# Shaping a nanobody against a PDZ domain

The nanobody covers a surface built mostly from beta strands and their adjoining loops, where small hydrophobic patches lie among polar and acidic side chains. This surface belongs to a PDZ/DHR/GLGF domain protein from Protostomia, and the sequence may represent just one domain of it.

Target: MIREYRMKHFKSTKNPVTWQTSADQRRLIGHMVLHKTENSISGGPGLKVAGGRRSDNGRLGAFITCVKPGSVADTIGRLKAGDEVLEWNGQVLQNATFEQVYEIISASKHESQVEIIVSRPSKLVVQ

Starting nanobody: EVQLVESGGGVVQPGGSLRLSCVASRINSGNYLQAWYRQTPGNQRDWLATIFSGRDASYADSVKGRFTVSRDNAKNTVYLQMNSLRPEDTALYYCRDIIDNYWGQGTLVTVSS

A model of the two together, with the target as the first chain:
């Protein structure tokens, strides 16, 4: 039990990131589990996210407004301002208000890591 | 199109174990990014675990040490081994193909004394 706990805790320090093109090739989908590498009480993975913002299709979405340079989100997640955050620890941010998104993100403030699903338009379109 | 089917849910006592299975109806074209979520009434889904290539997996804090995800590529199946089950693990459990956003129908797990 103790040995298994130590091994699992060690494995949870990894920050796996996968970016893959959607089947219709219109979106680049990122899935990542970002672990905090510092004991920062105010720190998350280094993101500011604003919910309640209308996307190009008129639906409310949550978008990254800032990525702190040098953070896990920047250097490992390769996240960028303008990326849409679709889900946060399984909680859907699409169609959520600004306050709902704030509450979802704040509720995970003290967790050791966060699972994030993001969407970015594909730039591999030939004109 | 991919169809995902969960199975293995049931009723167990606290401290018990269950193994959930997620079978894909056809081979996914190199897309192995699959995850498990669960949902209780009145709440959104909670992420539990994601399996990447090989044996790399990540887990939510609430299930670390108790749940293990694994994959059998020959059977196109992902498993969730759940040990030391607690009443708060009672939920509808879903597997998901994250990239193309396919969900299974869910399998019910009830943990009660």
């Amino acid at each position: 039990m103790i040995r298994e706990y130590r091994m699992k805790h060690f494995k949870s320090t990894k920050n796996p990131v996968t970016w893959q093109t959607s089947a219709d090739q219109r979106r680049l989908i990122g899935h990542m589990v970002l672990h905090k590498t510092e004991n920062s009480i105010s720190g998350g993975p280094g993101l500011k996210v604003a919910g309640g913002r209308r996307s190009d299709n008129g639906r409310l979405g949550a978008f990254i407004t800032c990525v702190k340079p040098g953070s896990v989100a920047d250097t490992i997640g390769r996240l960028k301002a303008g990326d849409e955050v679709l889900e946060w620890n399984g909680q859907v941010l699409q169609n959520a208000t600004f306050e709902q998104v704030y509450e979802i993100i704040s509720a995970s403030k003290h967790e050791s890591q966060v699972e994030i699903i993001v969407s970015r338009p594909s730039k591999l379109v030939v004109q | 199109e991919v169809q995902l089917v969960e199975s293995g849910g049931g009723v167990v006592q606290p401290g018990g174990s269950l193994r959930l299975s997620c079978v894909a109806s056809r081979i996914n074209s190199g897309n192995y990014l699959q995850a498990w979520y669960r949902q209780t009434p009145g709440n959104q889904r909670d992420w539990l675990a994601t399996i990447f290539s090989g044996r790399d997996a990540s887990y939510a804090d609430s299930v670390k040490g108790r749940f293990t995800v694994s994959r059998d590529n020959a059977k196109n199946t992902v498993y969730l081994q759940m040990n030391s089950l607690r009443p708060e693990d009672t939920a509808l459990y879903y597997c998901r193909d994250i990239i193309d956003n396919y969900w299974g129908q869910g399998t019910l797990v009830t943990v009660s004394s």

Numbering runs sequentially along each chain and follows no antibody scheme. All structures and changes in binding here come from computation, not measurement.

At the start, binder Leu33, Thr50, Phe52 and Ile98, from the variable loops (CDRs), gather around target His31, while binder Arg96 forms a salt bridge with target Glu87. The framework lies along the target loop from Asn89 to Val92. Each variant is compared with the baseline, the best design so far, and its replacements are kept only if it ranks higher.

## Leu33Trp + Phe52Asn

Leu33Trp + Phe52Asn ranks lower than the starting design. In the baseline, Leu33 in CDR1 rests on target Thr18 and His31, and Phe52 in CDR2 on target Pro16 and His31. The variant has no reliable pose, so crowding by tryptophan and loss of aromatic packing are only possible explanations.

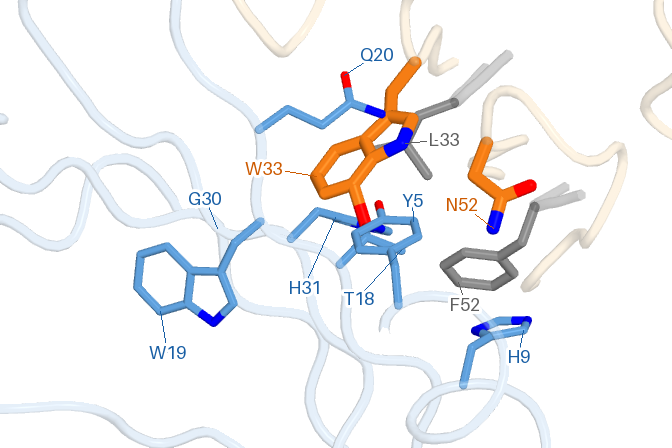
Leu33Trp + Phe52Asn, with old side chains in gray, new ones in orange and target residues, including Thr18, Gln20 and His31, in blue. Each close-up shows one of several predicted models, with close polar atoms joined by dashes; the text follows the consensus of the predictions, so the two can differ.

## Asp56Leu + Ile99Leu

Predicted binding is weaker with Asp56Leu + Ile99Leu. Beforehand, Asp56 in CDR2 just grazes target Lys14, and Ile99 in CDR3 lies against target Gln20. Removing a negative charge near lysine or moving the branch point of residue 99 could each matter, but the variant cannot be placed with confidence.

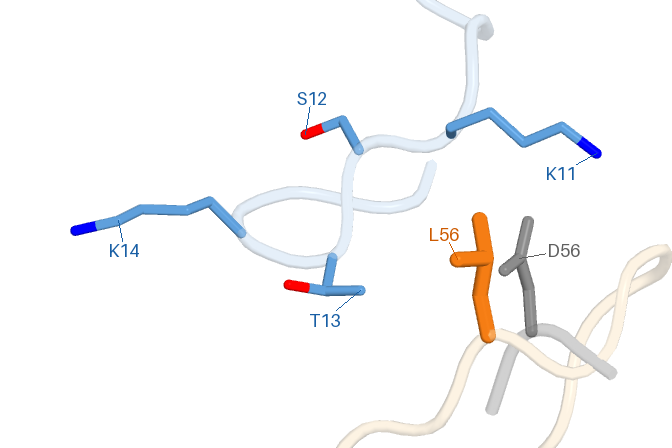
Asp56Leu beside the target stretch from Lys11 to Lys14.

## Asn31Met

Asn31Met underperforms in silico. This CDR1 asparagine has no persistent contact with the target, and the variant's pose is uncertain, so the contacts do not explain the result.

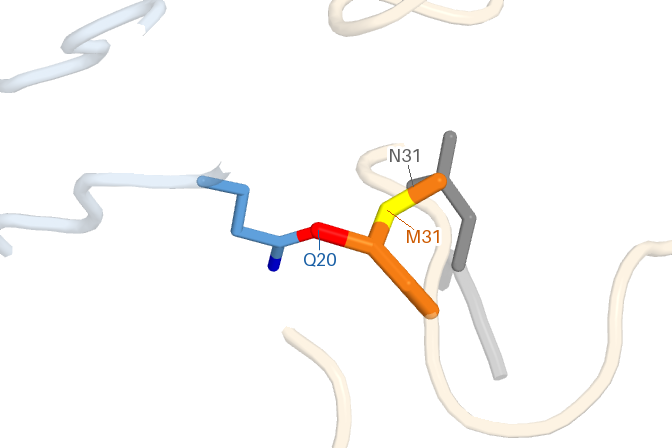
Asn31Met with target Gln20.

## Ser58Gly + Arg96His + Ile99Leu

Ser58Gly + Arg96His + Ile99Leu comes out behind in the prediction. In the baseline, Ser58 in CDR2 touches target Val33, while Arg96 and Ile99 in CDR3 meet target Glu87 and Gln20. No dependable pose emerges. Histidine is shorter than arginine and mostly neutral, making a lost salt bridge plausible, though any of the replacements could contribute.

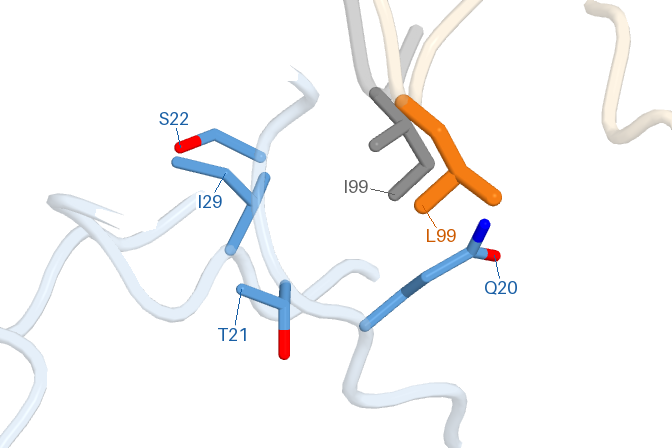
Ile99Leu, laid onto the baseline pose, with target Gln20, Ser22 and Ile29.

## Asp100Asn

Asp100Asn ranks higher and becomes the baseline. Asp100 in CDR3 only brushes target Ala23, and the asparagine has no steady partner. Elsewhere, binder Thr50 loses its hydrogen bond to target His31, and binder Ile98 its contact with target Ile117. These changes do not explain the gain. Removing a negative charge may help near a surface bearing glutamates.

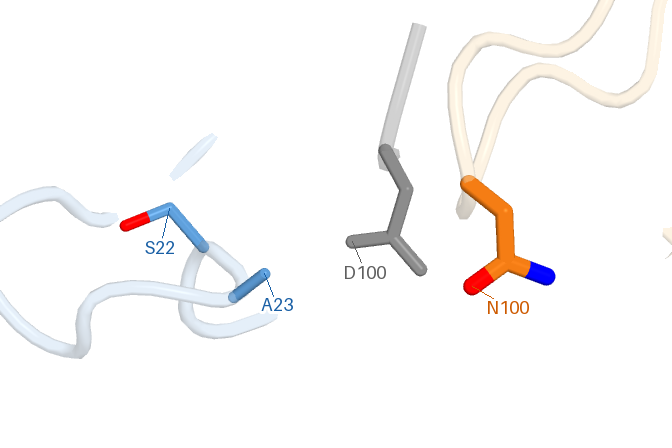
Asp100Asn next to target Ser22 and Ala23.

## Ser58Trp + Ile99Leu

With Ser58Trp + Ile99Leu, predicted affinity is far lower. The small binder Ser58 sits against target Val33, where an indole ring may not fit, and the side chain facing target Gln20 changes shape too. Without a trustworthy pose, the cause remains open.

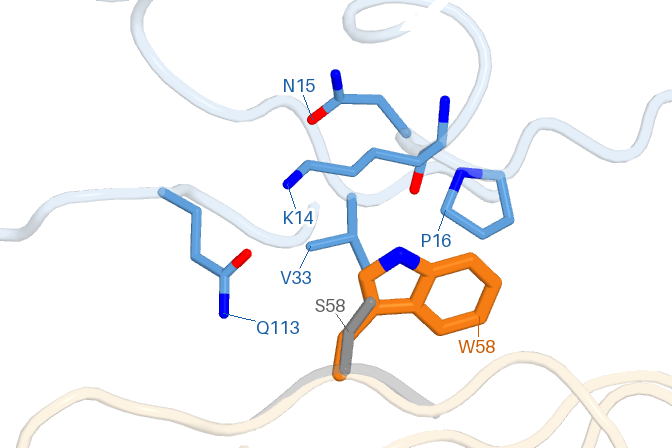
Ser58Trp, laid onto the baseline pose, among target Pro16, Val33 and Gln113.

## Phe52Arg + Ile99Met

Phe52Arg + Ile99Met outperforms the baseline in silico by a wide margin, and both replacements are carried forward. Binder Arg52 keeps the phenylalanine's contact with target Pro16 but gives up His31. Binder Met99 reaches beyond target Gln20 to Thr18 and Ile29. Flexible methionine may spread better over the strands, while arginine offers a hydrocarbon stem for packing and a tip suited to polar surroundings. Their contributions cannot be separated.

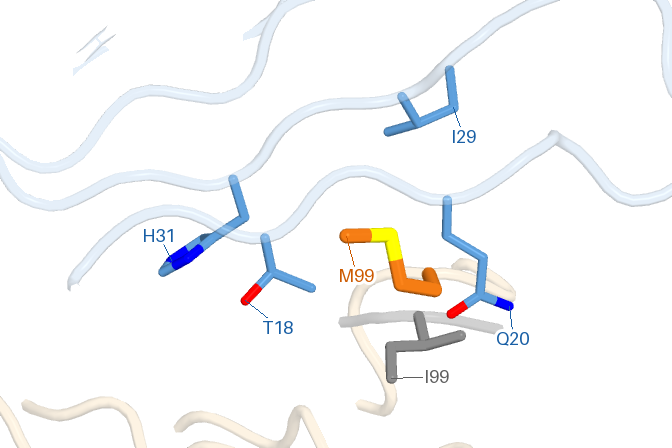
Ile99Met with target Thr18, Gln20, Ile29 and His31.

## Leu33Asn + Asp56Leu + Met99Leu

Leu33Asn + Asp56Leu + Met99Leu ranks far lower. Binder residue 33 trades its packing against target Thr18 and His31 for a hydrogen bond to Thr18. Binder residue 56 loses target Lys14, and residue 99 keeps target Thr18 and Gln20 but no longer reaches Ile29. Binder Thr50 also stops packing against target His31. The new hydrogen bond probably cannot repay this general thinning of the interface.

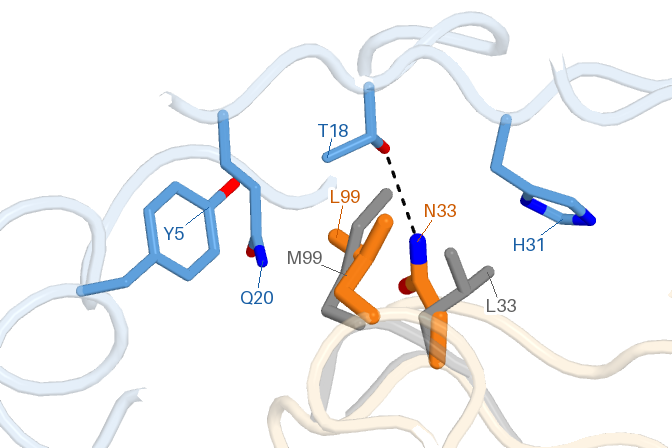
Met99Leu and Leu33Asn with target Thr18, Gln20 and His31, the old binder laid onto the new pose.

## Arg52Tyr + Gly54Pro + Arg96Phe

Predicted binding is much weaker for Arg52Tyr + Gly54Pro + Arg96Phe. In the baseline, Arg52 lies on target Pro16, Gly54 has no steady partner and Arg96 pairs with target Glu87. The new pose is unresolved, but phenylalanine cannot form a salt bridge, and proline may restrict a CDR2 backbone that glycine leaves flexible.

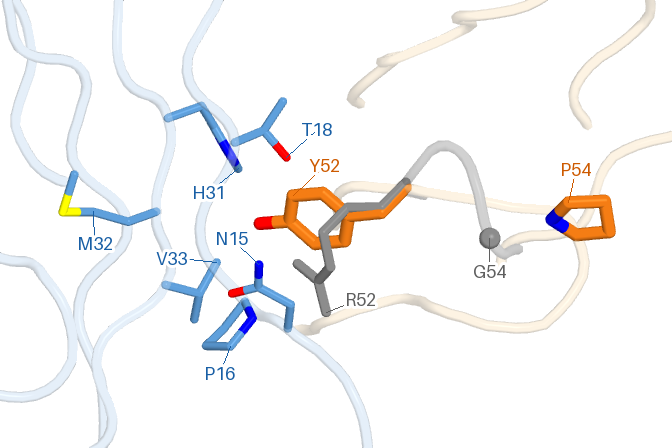
Arg52Tyr and Gly54Pro, laid onto the baseline pose, near target Pro16, Thr18 and His31.

## Ser29Ile + Ala57Thr + Met99Ile

Ser29Ile + Ala57Thr + Met99Ile comes out ahead in the prediction and is the new baseline. Binder residue 29, in CDR1, has no steady target contact before or after. Thr57 in CDR2 gains a hydrogen bond from its backbone to target Lys14. The restored binder Ile99 touches target Gln20 and Ile29, and meets Ser22 in place of Thr18.

Unchanged binder residues adjust as well. Tyr32 and the backbone of Asn31 engage target Gln20, and Arg52 hydrogen bonds to the backbone of target Pro16. In the framework, Tyr37 loses target Gly90 and Glu115, and Gln44 its packing against target Val92. The benefit may come from the loops settling together, with no single replacement clearly responsible.

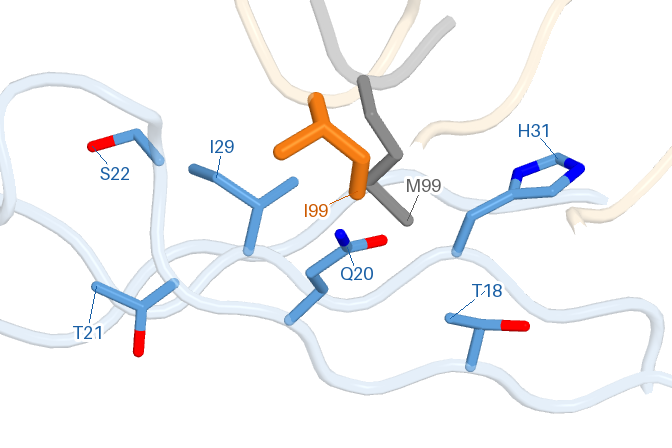
Met99Ile amid target Thr18, Gln20, Ser22 and Ile29.

## Tyr32Asn + Arg96Gln

Tyr32Asn + Arg96Gln underperforms heavily in silico. It removes both the aromatic ring lying against target Gln20 and the positive charge paired with target Glu87. Neutral amides probably reproduce neither interaction well, although there is no reliable pose to inspect.

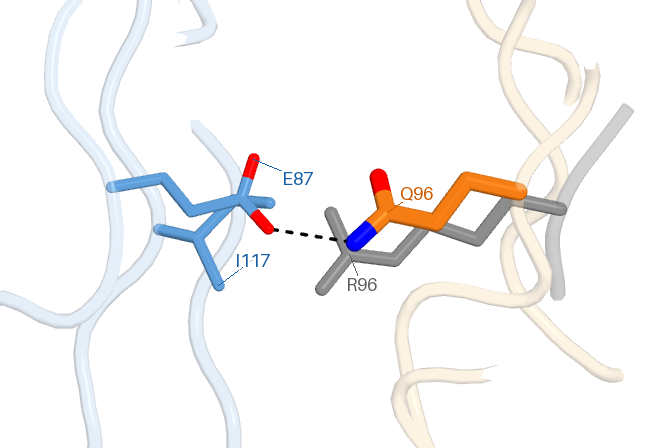
Arg96Gln with target Glu87 and Ile117.

## Leu33Arg

Leu33Arg alone makes predicted affinity far lower. Binder Leu33 nestles against target Thr18 and His31, and the variant has no convincing placement. A long, charged side chain is likely to be costly in a space that suits a compact nonpolar one, a reading consistent with the earlier tryptophan and asparagine variants.

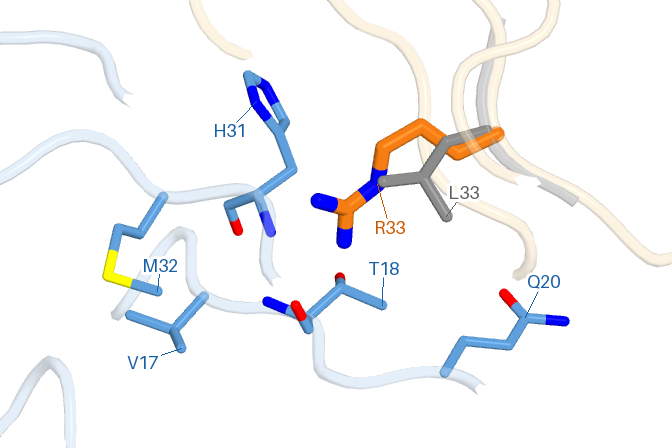
Leu33Arg, laid onto the baseline pose, by target Thr18, Gln20 and His31.

## Arg52Asn + Asn101Arg

Arg52Asn + Asn101Arg ranks about level with the baseline and is not kept. Binder Arg52 hydrogen bonds to target Thr18 and the Pro16 backbone, whereas Asn52, in a shifted pose, touches Thr18 and bonds to the backbone of target Trp19. In CDR3, previously unengaged residue 101 now forms a salt bridge with target Glu87, contacts Val92 and hydrogen bonds to Gln94.

The shift also reconnects binder Tyr37 with target Glu115, while binder Tyr32 leaves target Gln20 and binder Leu33 exchanges target His31 for Gln20. Gains and losses may cancel.

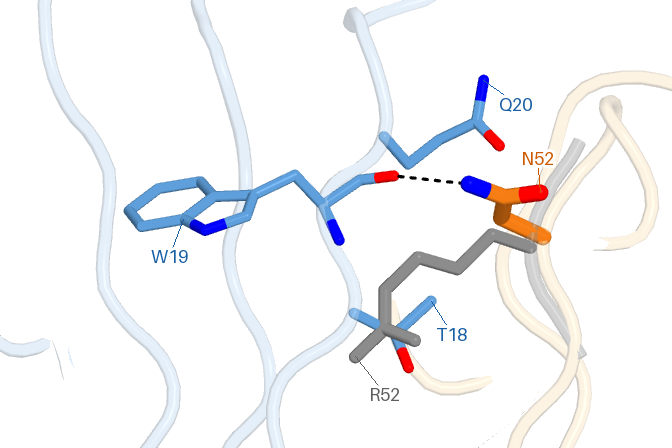
Arg52Asn with target Thr18, Trp19 and Gln20, the old binder laid onto the new pose.

## Thr57Ser

Thr57Ser leaves predicted binding essentially unchanged, so threonine stays. Serine lacks threonine's methyl group, and the backbone hydrogen bond to target Lys14 no longer persists. Neither feature appears to contribute much.

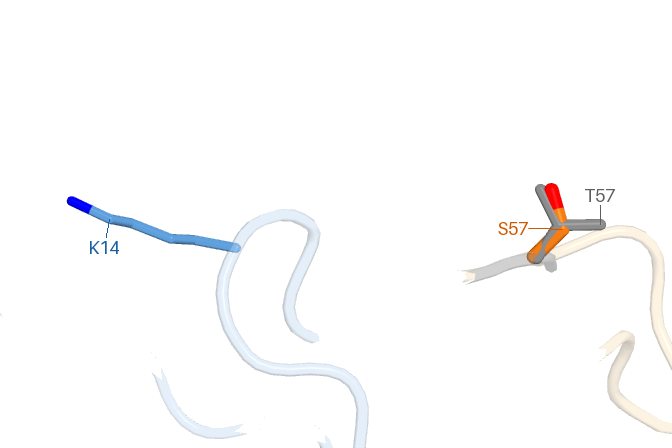
Thr57Ser beside target Lys14.

## Ser58Val + Asn100Leu

Ser58Val + Asn100Leu falls far behind in the prediction. Binder Val58 sits against target Val33, which serine only skims. However, Asn100 in the current baseline hydrogen bonds to the backbone of target Ala23, and leucine makes no lasting contact. Binder Tyr32 also loses target Gln20, although binder Arg52 gains a bond to the backbone of target Asn15. The losses may outweigh the added contacts.

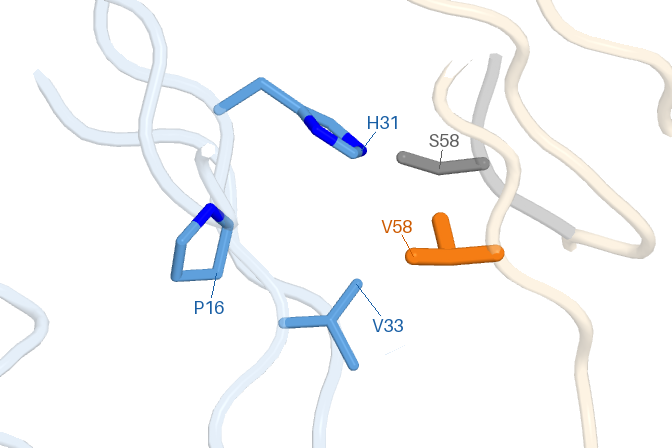
Ser58Val with target Pro16, His31 and Val33.

## Tyr32Arg + Tyr59Phe

Tyr32Arg + Tyr59Phe ranks much lower. Binder Arg32 hardly reaches target Gln20, against which the tyrosine rests. Phe59 in CDR2 retains the hydrogen bond to target Gln113, as it comes from the binder's backbone. The contacts point toward position 32, but a role for the missing Tyr59 hydroxyl is not excluded.

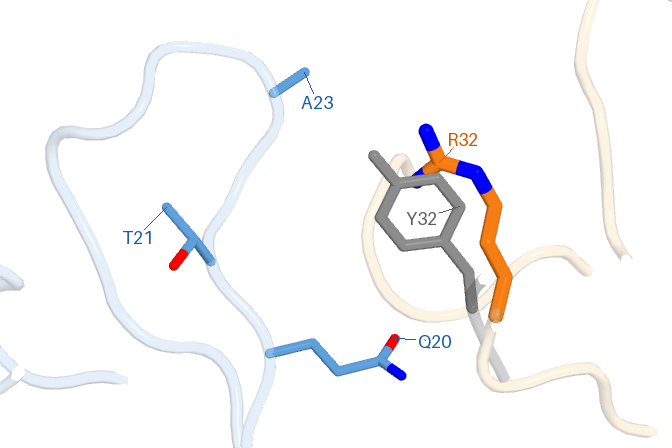
Tyr32Arg near target Gln20, Thr21 and Ala23.

## Arg52Ser + Ile99Gln + Asn100His

Predicted binding is far weaker with Arg52Ser + Ile99Gln + Asn100His. The short binder Ser52 loses arginine's hydrogen bonds to target Pro16 and Thr18. Binder Gln99 bonds to target Gln20 and keeps Ile29 but loses Ser22, while binder His100 lacks the bond to target Ala23. The pose shifts, drawing binder Leu33 off target His31 and binder Tyr32 from target Gln20 to Ala23. The cost is probably spread across several positions.

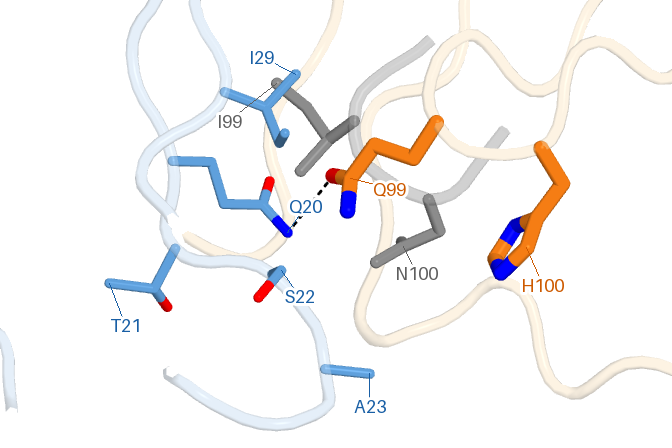
Ile99Gln and Asn100His with target Gln20, Ser22, Ala23 and Ile29.

## The resulting design

The best design overall carries Ser29Ile + Phe52Arg + Ala57Thr + Asp100Asn, with position 99 back at isoleucine. It ranks far higher than the start, and its interface is predicted with confidence.

Final nanobody: EVQLVESGGGVVQPGGSLRLSCVASRINIGNYLQAWYRQTPGNQRDWLATIRSGRDTSYADSVKGRFTVSRDNAKNTVYLQMNSLRPEDTALYYCRDIINNYWGQGTLVTVSS

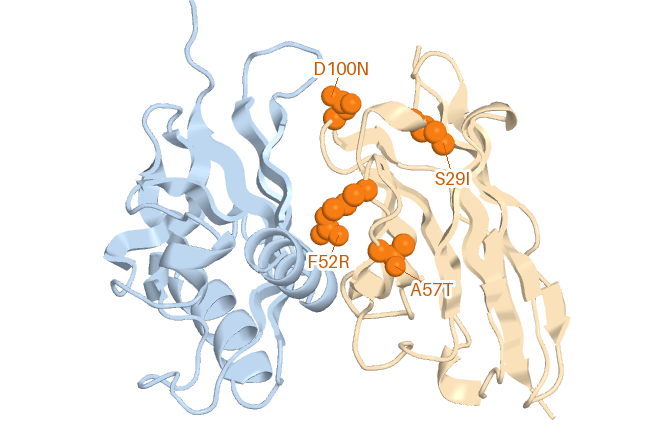
The whole complex, with the target in pale blue, the binder in pale orange and side chains that differ from the start as orange spheres.

## What this target wants from a binder

The predictions favor compact hydrophobic side chains on the target's strands, surrounded by polar contacts. Binder Leu33, against target Thr18 and His31, is the clearest case. Binder position 99 suits isoleucine or methionine over target Gln20 and Ile29, and Tyr32 supplies a ring against that same glutamine. Binder Trp47, Thr50 and Ile98, along with the framework hydrogen bonds to target Gln91, Val92 and Ser112, also support the modelled interface, though they remain untested.

Among the binder's polar positions, the predictions favor Arg96 opposite target Glu87 and neutral asparagine over aspartate at 100, near target Ala23. Arginine at 52 combines packing and hydrogen bonding around target Pro16 and Thr18, although asparagine does about as well when accompanied by binder Arg101.

The firmest predicted warning is against arginine at binder position 33. Other changes to avoid appear only in combinations, so the evidence is less direct: tryptophan or asparagine at 33, removal of the charge at 96 or the ring at 32, replacement of Ser58, leucine or glutamine at 99, and leucine or histidine at 100.